Editing a nanobody against a Flavobacterium lipocalin-like protein

The target was a lipocalin-like domain-containing protein from Flavobacterium, possibly a single domain of it: MKKMKFVLLAAAGCLVLACDDERTTGNHDITGTYNLTAFNAPRAVDYDEDGVSSINLMEESRCFDDSRITINRDGTYILEENFISIQGTISFCDARVTKGTWTRSENSLTTTSDLDNDIVVNHYVFKTGNGMSGNTMTMITPNTSFPVRDGSGNPQSSSGTVGVTYTENPDNSY

The starting nanobody, numbered sequentially along its chain, was: DVQLQESGGGLVQAGGSLRLSCAASGSLSDADSVGWWRQAPGKEREFVARIYRYGIIFLADSVKGRFTISIDSAENTLALQMNRLKPEDTAVYYCFARYDTGYWGQGTQVTVSS

Predicted starting complex, target first:
């Protein structure tokens, strides 16, 4: 005695629409401009000397303003970093640009720099936002320099685990 | 020890142009990067423009389309062409060159009147 189990309805289901290559272009889901929203030091710092310490150094300096990463549909990225540099006794707002290619796997984004024959690979954890917040990309890097001040208020570099978060620009068309 | 000397600063009306020059005692083509920073009273010294030795130019958003950075290899000078100047561009402008370490110039005052 043979039982035939045919569930044809599930095979014809909406899954074909979910398998649309245009919809499954993970590139489309993450393309756009992401603005820096957190530069988290491993401990709270009062860098602007206003008496309030913060783990997020963007609350301690305007040097980080307008830092962003742009993820392009052609598989390229541009990273524009604005940050604090310290040289001797001088603290200043510094900036650099990094360009290269990106790939995606599930909830991670991997960037590969192609400048100056040195290849630098960075990994971001991608998190989907909700209706009230944009998507984010977070990179946590050990042994990374961050600015502090000594007991006399002089700028110094310290080292530790730094977390950076880029949040999707709300003007993204998707 | 590399010495940098800026020139070309001064007073200019809004909408005007100014060209800064930076002479270096060491070859600018040997630097890892060279560029311009500026500092207004009560503000942090901020990035304006940079040339990497591999030829990539990076400009701050506030000056894109108005400022141009270049190197004159024959004279060994770094230049900043500043067009459509705004009062917000008023600052002391510093030349910077990075070799094994960084070297600053003494600065030149740019004042933009409305």
């Amino acid at each position: 005695m043979k039982k035939m189990k045919f569930v044809l309805l599930a095979a014809a289901g909406c899954l074909v629409l979910a398998c649309d290559d245009e919809r499954t272009t993970g590139n489309h889901d993450i393309t756009g401009t992401y603005n820096l929203t957190a530069f988290n030091a491993p401990r709270a710092v009062d860098y602007d000397e206003d008496g309030v310490s913060s783990i997020n150094l963007m609350e301690e300096s305007r040097c980080f303003d307008d830092s962003r990463i742009t993820i392009n549909r052609d598989g390229t990225y541009i990273l524009e970093e604005n940050f604090i540099s310290i040289q001797g006794t001088i603290s200043f707002c510094d900036a650099r640009v990094t360009k290269g290619t990106w790939t995606r796997s599930e909830n991670s984004l991997t960037t590969t720099s192609d400048l100056d024959n040195d290849i630098v690979v960075n990994h971001y954890v991608f998190k989907t936002g909700n209706g009230m917040s944009g998507n984010t990309m977070t990179m946590i890097t050990p042994n990374t320099s961050f600015p502090v001040r000594d007991g006399s208020g002089n700028p110094q570099s310290s080292s530790g685990t730094v977390g950076v978060t880029y949040t999707e620009n709300p003007d993204n068309s998707y | 020890d590399v010495q940098l000397q800026e020139s070309g600063g001064g007073l200019v009306q809004a909408g005007g142009s100014l060209r800064l020059s930076c002479a270096a005692s060491g070859s600018l083509s040997d630097a890892d990067s060279v560029g311009w920073w500026r500092q207004a009273p009560g503000k942090e010294r901020e990035f304006v423009a940079r040339i990497y030795r591999y030829g990539i130019i990076f400009l701050a958003d506030s000056v894109k389309g108005r400022f141009t950075i270049s190197i004159d290899s024959a004279e060994n000078t770094l230049a900043l062409q500043m067009n459509r100047l705004k009062p917000e561009d008023t600052a002391v402008y510093y030349c910077f060159a990075r070799y094994d370490t960084g070297y600053w110039g003494q600065g030149t005052q740019v004042t933009v009147s409305s």

All structures and binding effects here were predicted by computation and are not experimental findings.

The first mutant, F58G in the binder's CDR2, was predicted to impair binding severely. Phe58 had rested against the target's Glu80 and the strand residues Ala95, Arg96 and Val97. Glycine has no side chain to cover that surface, and no reliable complex emerged, suggesting that the ring helped anchor the binder. The starting design remained the current lead.

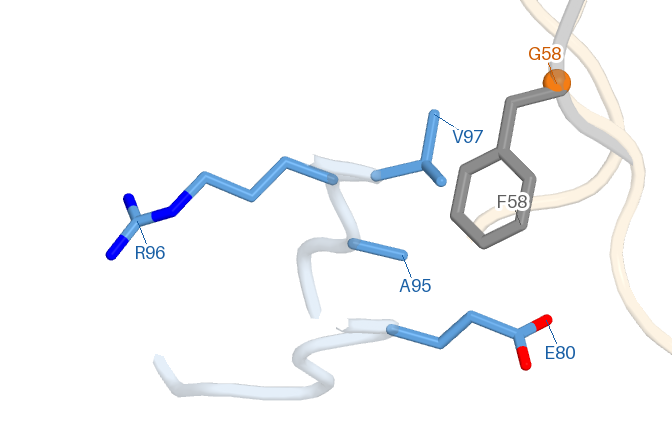
F58G overlaid on the earlier pose near the target's Glu80, Ala95, Arg96 and Val97, with the old side chain gray, the new one orange and target residues blue. Only one of the repeated predictions is pictured each time, with dashes for its possible hydrogen bonds; some don't hold up in repeat predictions, and the text doesn't count them.

The mutant with Y52V in CDR2 and F96Y and G102S in CDR3 was probably a neutral change, and was not kept. Tyr52 had only grazed the target, whereas Val52 packed against its Ala95 and Val97. The binder's Tyr96 reached the target's Phe92 and hydrogen-bonded to Asp94, while Ser102 preserved a backbone hydrogen bond to the target's Gln87. However, the binder shifted, and its Trp37, Glu44 and Arg45 lost contacts with the target's Cys93 as its Arg50 gained some along that strand. Gains and losses may have cancelled.

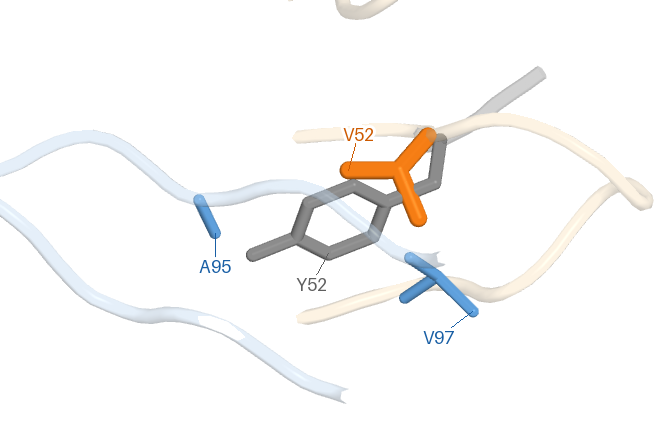
Y52V beside the target's Ala95 and Val97, with the old binder overlaid on the new pose.

F58N with G102R presumably made the binder far inferior to the current lead. Asparagine put a small polar amide where the ring had covered the target's strand, and arginine added bulk and charge where Gly102 had bonded to the target's Gln87. The model could not place this mutant confidently, and either edit could have been responsible.

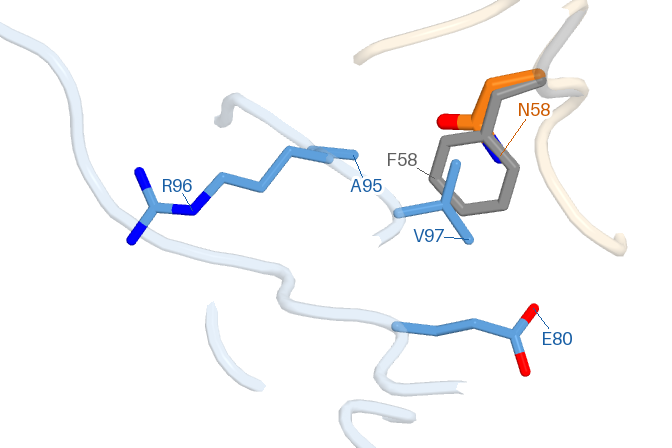
F58N overlaid on the earlier pose near the target's Glu80, Ala95, Arg96 and Val97.

F58R alone gave a much looser predicted binder than the current lead. Arginine might in principle have paired with the target's Glu80, but the same patch holds the positive Arg96 and the nonpolar Ala95 and Val97. No dependable pose appeared, so a flexible, charged chain seemed a poor substitute for the ring.

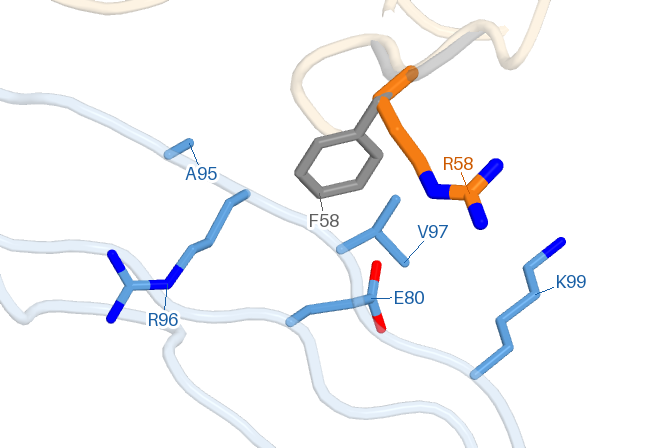
F58R overlaid on the earlier pose near the target's Glu80, Ala95, Arg96, Val97 and Lys99.

With F58M and G102T, the binder likely ranked far below the current lead. Methionine is hydrophobic but lacks a flat, rigid face, and threonine restricts the backbone more than glycine does. The binding arrangement was again uncertain. Hydrophobicity alone may not have sufficed at position 58, although the second edit clouded that inference.

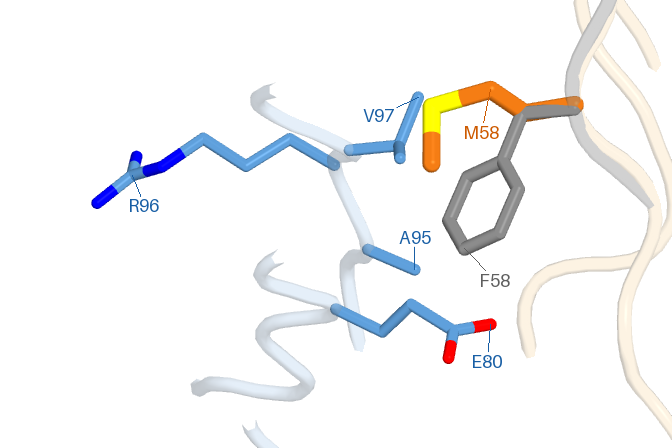
F58M overlaid on the earlier pose near the target's Glu80, Ala95, Arg96 and Val97.

When F58W was applied, predicted binding weakened sharply. Tryptophan still lay against the target's Glu80 and Val97 but lost the packing on Ala95 and Arg96. The site apparently required the size and shape of phenylalanine, which a larger aromatic ring could not reproduce.

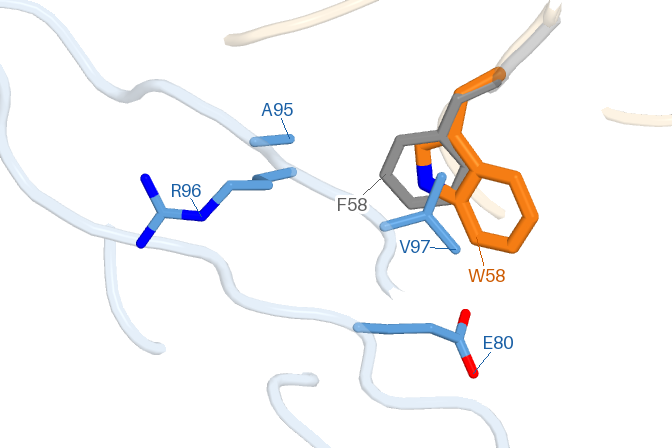
F58W beside the target's Glu80, Ala95, Arg96 and Val97.

The combination of R50H, Y52F and R98Q greatly impaired modelled binding. The binder's Arg50, in CDR2, had formed a salt bridge with the target's Asp94 and a hydrogen bond to the backbone of Ala95. Histidine is shorter and mostly uncharged, so it would struggle to do both. Tyr52 and the CDR3 residue Arg98 had made only glancing contacts. Losing Arg50 was therefore a plausible cause, but there was no reliable pose and the edits were not separated.

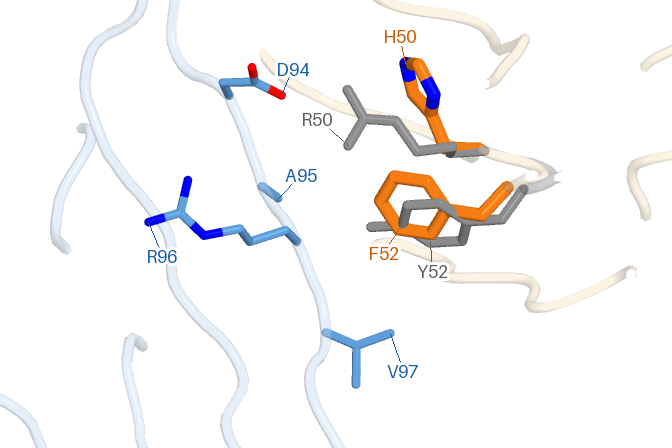
Y52F and R50H overlaid on the earlier pose near the target's Asp94, Ala95, Arg96 and Val97.

F96Y on its own probably made a better binder, and this mutant became the current lead. The binder's Phe96 had merely brushed the target's Gln87, and the added hydroxyl allowed a hydrogen bond to it, a likely source of the gain. The same edit had found different partners alongside Y52V and G102S, showing how contacts depended on context.

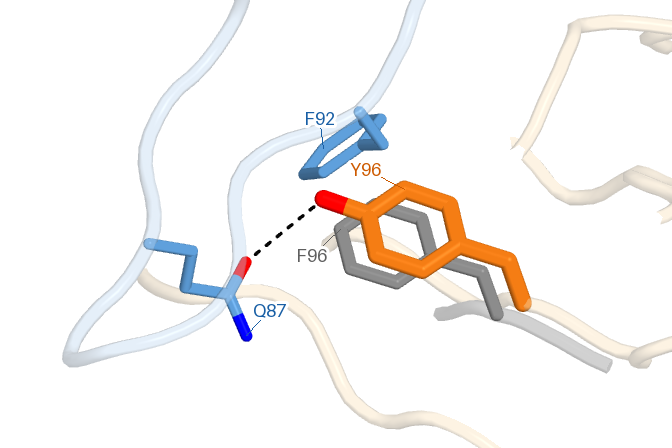
F96Y beside the target's Gln87 and Phe92.

R53S and I57T in CDR2, together with the reversion Y96F, presumably made the binder superior to the current lead, and all three were carried forward. Arg53 had formed a salt bridge with the target's Asp116 in the starting design, but in the current lead neither it nor Ile57 held a steady contact, and nor did their small polar replacements. The reversion gave up the hydrogen bond to the target's Gln87, while the framework residue Phe47 gained packing on the target's Asp94. These contacts did not readily explain the gain, though the CDR2 edits may have acted through the loop's shape.

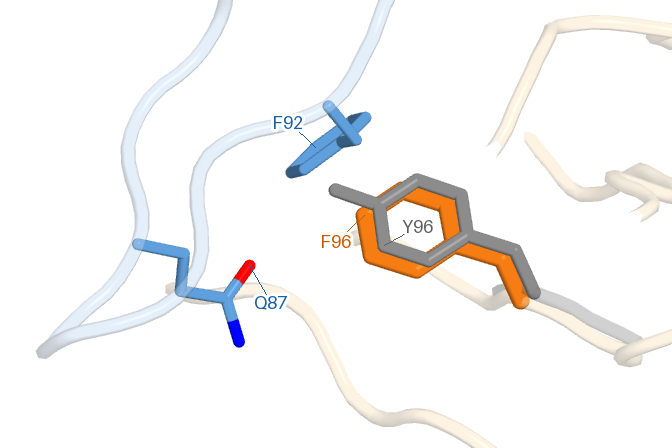
Y96F beside the target's Gln87 and Phe92.

The G102H mutant was predicted to bind far more loosely than the current lead, and was dropped. His102 kept the backbone hydrogen bond to the target's Gln87, and its ring added no contact. The contacts left this large loss unexplained.

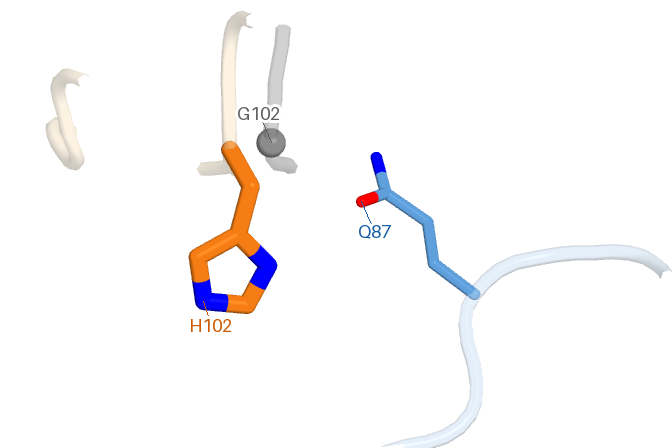
G102H beside the target's Gln87.

With I56L and F96L, the binder likely ranked above the current lead, and both edits were kept. In CDR2, Ile56 had leaned on the target's Leu115, whereas Leu56 packed against Val97 and Lys99. Leucine branches farther from the backbone, which may have suited the nonpolar surface of that valine and the lysine's stalk. The binder's Leu96 only skimmed the target's Gln87, as phenylalanine had, but nearby Arg98 gained a salt bridge with the target's Asp94. Neither edit could take sole credit.

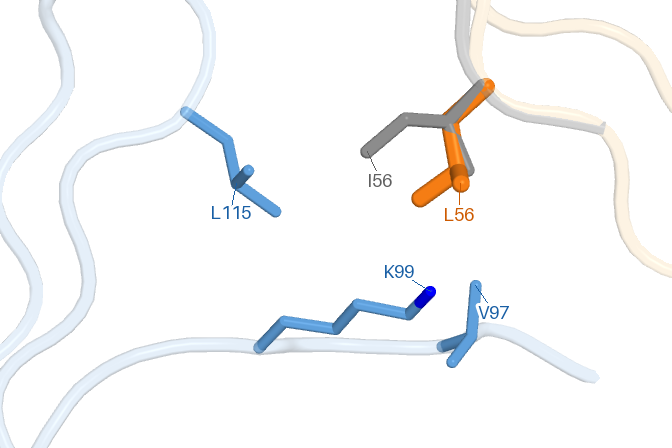
I56L beside the target's Val97, Lys99 and Leu115.

When G102F was applied, predicted binding stayed about the same, so the current lead stood. Phe102 retained the backbone bond to the target's Gln87 and packed against both Gln87 and Phe92, but the salt bridge between the binder's Arg98 and the target's Asp94 disappeared. One may have offset the other. Since a large ring was tolerated here, bulk alone was an unlikely explanation for the histidine result.

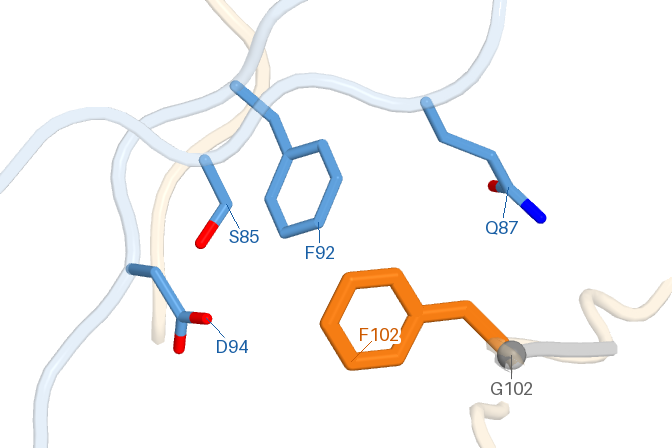
G102F beside the target's Ser85, Gln87, Phe92 and Asp94.

A31V and D32Y in CDR1, with S53G in CDR2, impaired predicted binding and were not kept. Neither CDR1 position touched the target steadily before or after, and glycine removed a faint contact with the target's Asp116. The binder's Tyr52 lost its packing and hydrogen bond to the target's Val97, and Tyr54 came away from Leu115. The framework's Glu44 gained hydrogen bonds to the target's Ser61 and Arg62, and Arg45 packed on Ile90, apparently without compensating. Glycine may have loosened CDR2, but its effect was not isolated.

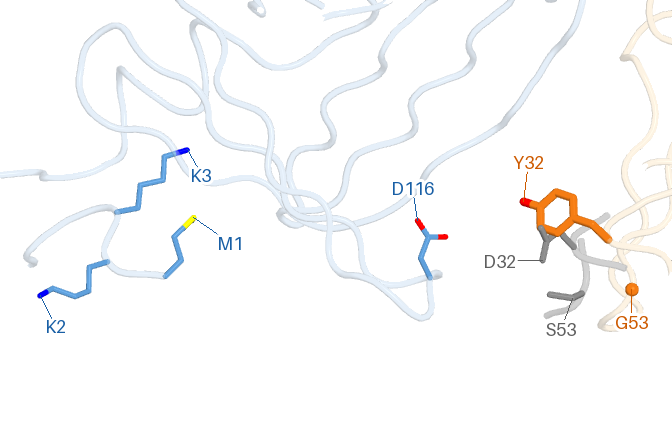
D32Y and S53G with the target's Met1, Lys2, Lys3 and Asp116.

The mutant carrying R50E, Y99W and G102L was probably a much worse binder, and no convincing complex was found. Glutamate put a negative charge where Arg50 had paired with the target's negative Asp94, so repulsion was a reasonable suspect. The binder's Tyr99 had held no steady contact, but position 102 had already proved unpredictable, so the blame remained uncertain.

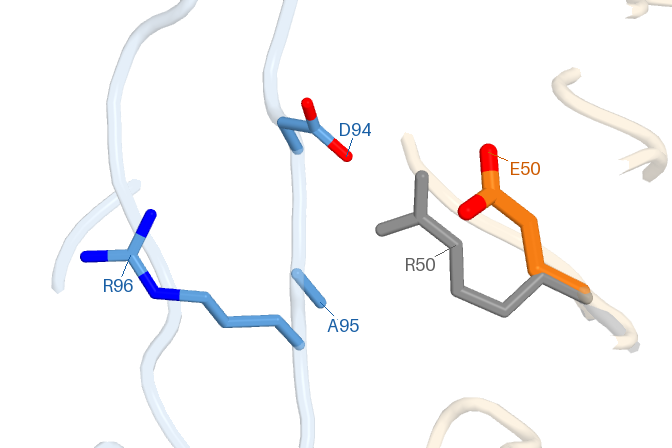
R50E overlaid on the earlier pose near the target's Asp94, Ala95 and Arg96.

Y52T with F58R presumably left the binder far inferior to the current lead. By then Tyr52 packed against the target's Arg96 and Val97 and hydrogen-bonded to the Val97 backbone, a reach that threonine would hardly match. No trustworthy pose emerged. Because F58R alone had already been very damaging, this said little about Y52T itself.

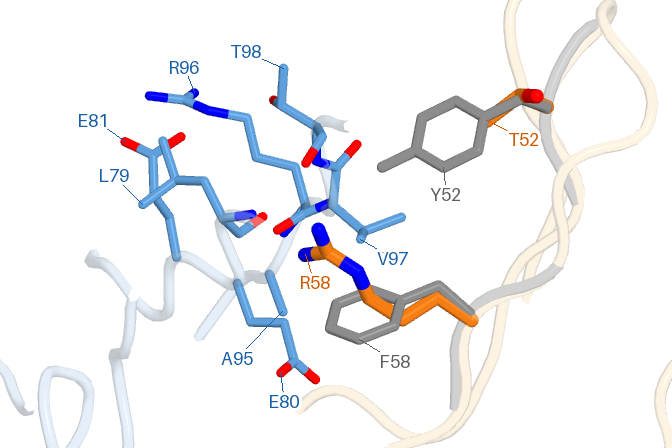
F58R and Y52T overlaid on the earlier pose near the target's Glu80, Ala95, Arg96 and Val97.

The best design overall carried R53S, I56L, I57T and F96L. It was predicted to bind far better than the starting nanobody, with a confidently modelled interface.

Its sequence was: DVQLQESGGGLVQAGGSLRLSCAASGSLSDADSVGWWRQAPGKEREFVARIYSYGLTFLADSVKGRFTISIDSAENTLALQMNRLKPEDTAVYYCLARYDTGYWGQGTQVTVSS

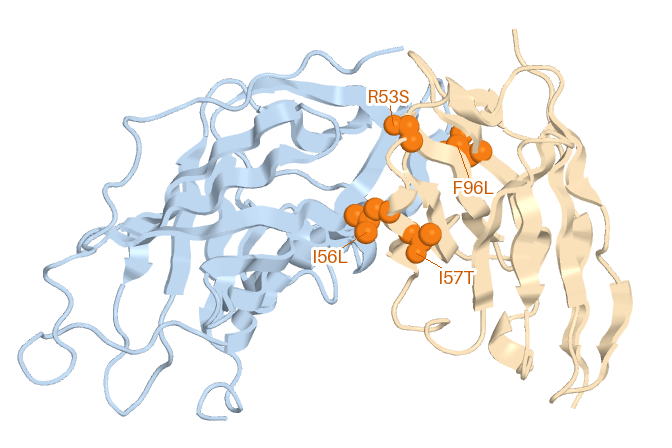
The final complex, with the target pale blue, the binder pale orange and the side chains that differ from the start as orange spheres.

The predictions favored a binder lying along the target's strand from Phe92 to Lys99. The binder's Trp37, Arg45 and Trp104 covered Phe92, and the backbones of Arg45 and Phe47 hydrogen-bonded to Cys93, although none of these binder positions was varied. Farther along, the target's Asp94 was met by positive side chains at binder positions 50 and 98, and its Val97 by Tyr52, Leu56 and Phe58. Phenylalanine at 58 was the clearest preference, since every mutant replacing it fared far worse.

The predictions also favored, as a set, small polar residues at binder positions 53 and 57 and leucine at 56 and 96. Glycine sufficed at 102, where the backbone bonded to the target's Gln87, and phenylalanine brought no net gain. They argued against histidine at 102, any of the tested replacements for Phe58 and, less certainly, removing the positive charge at 50 or trading CDR2 contacts for framework ones.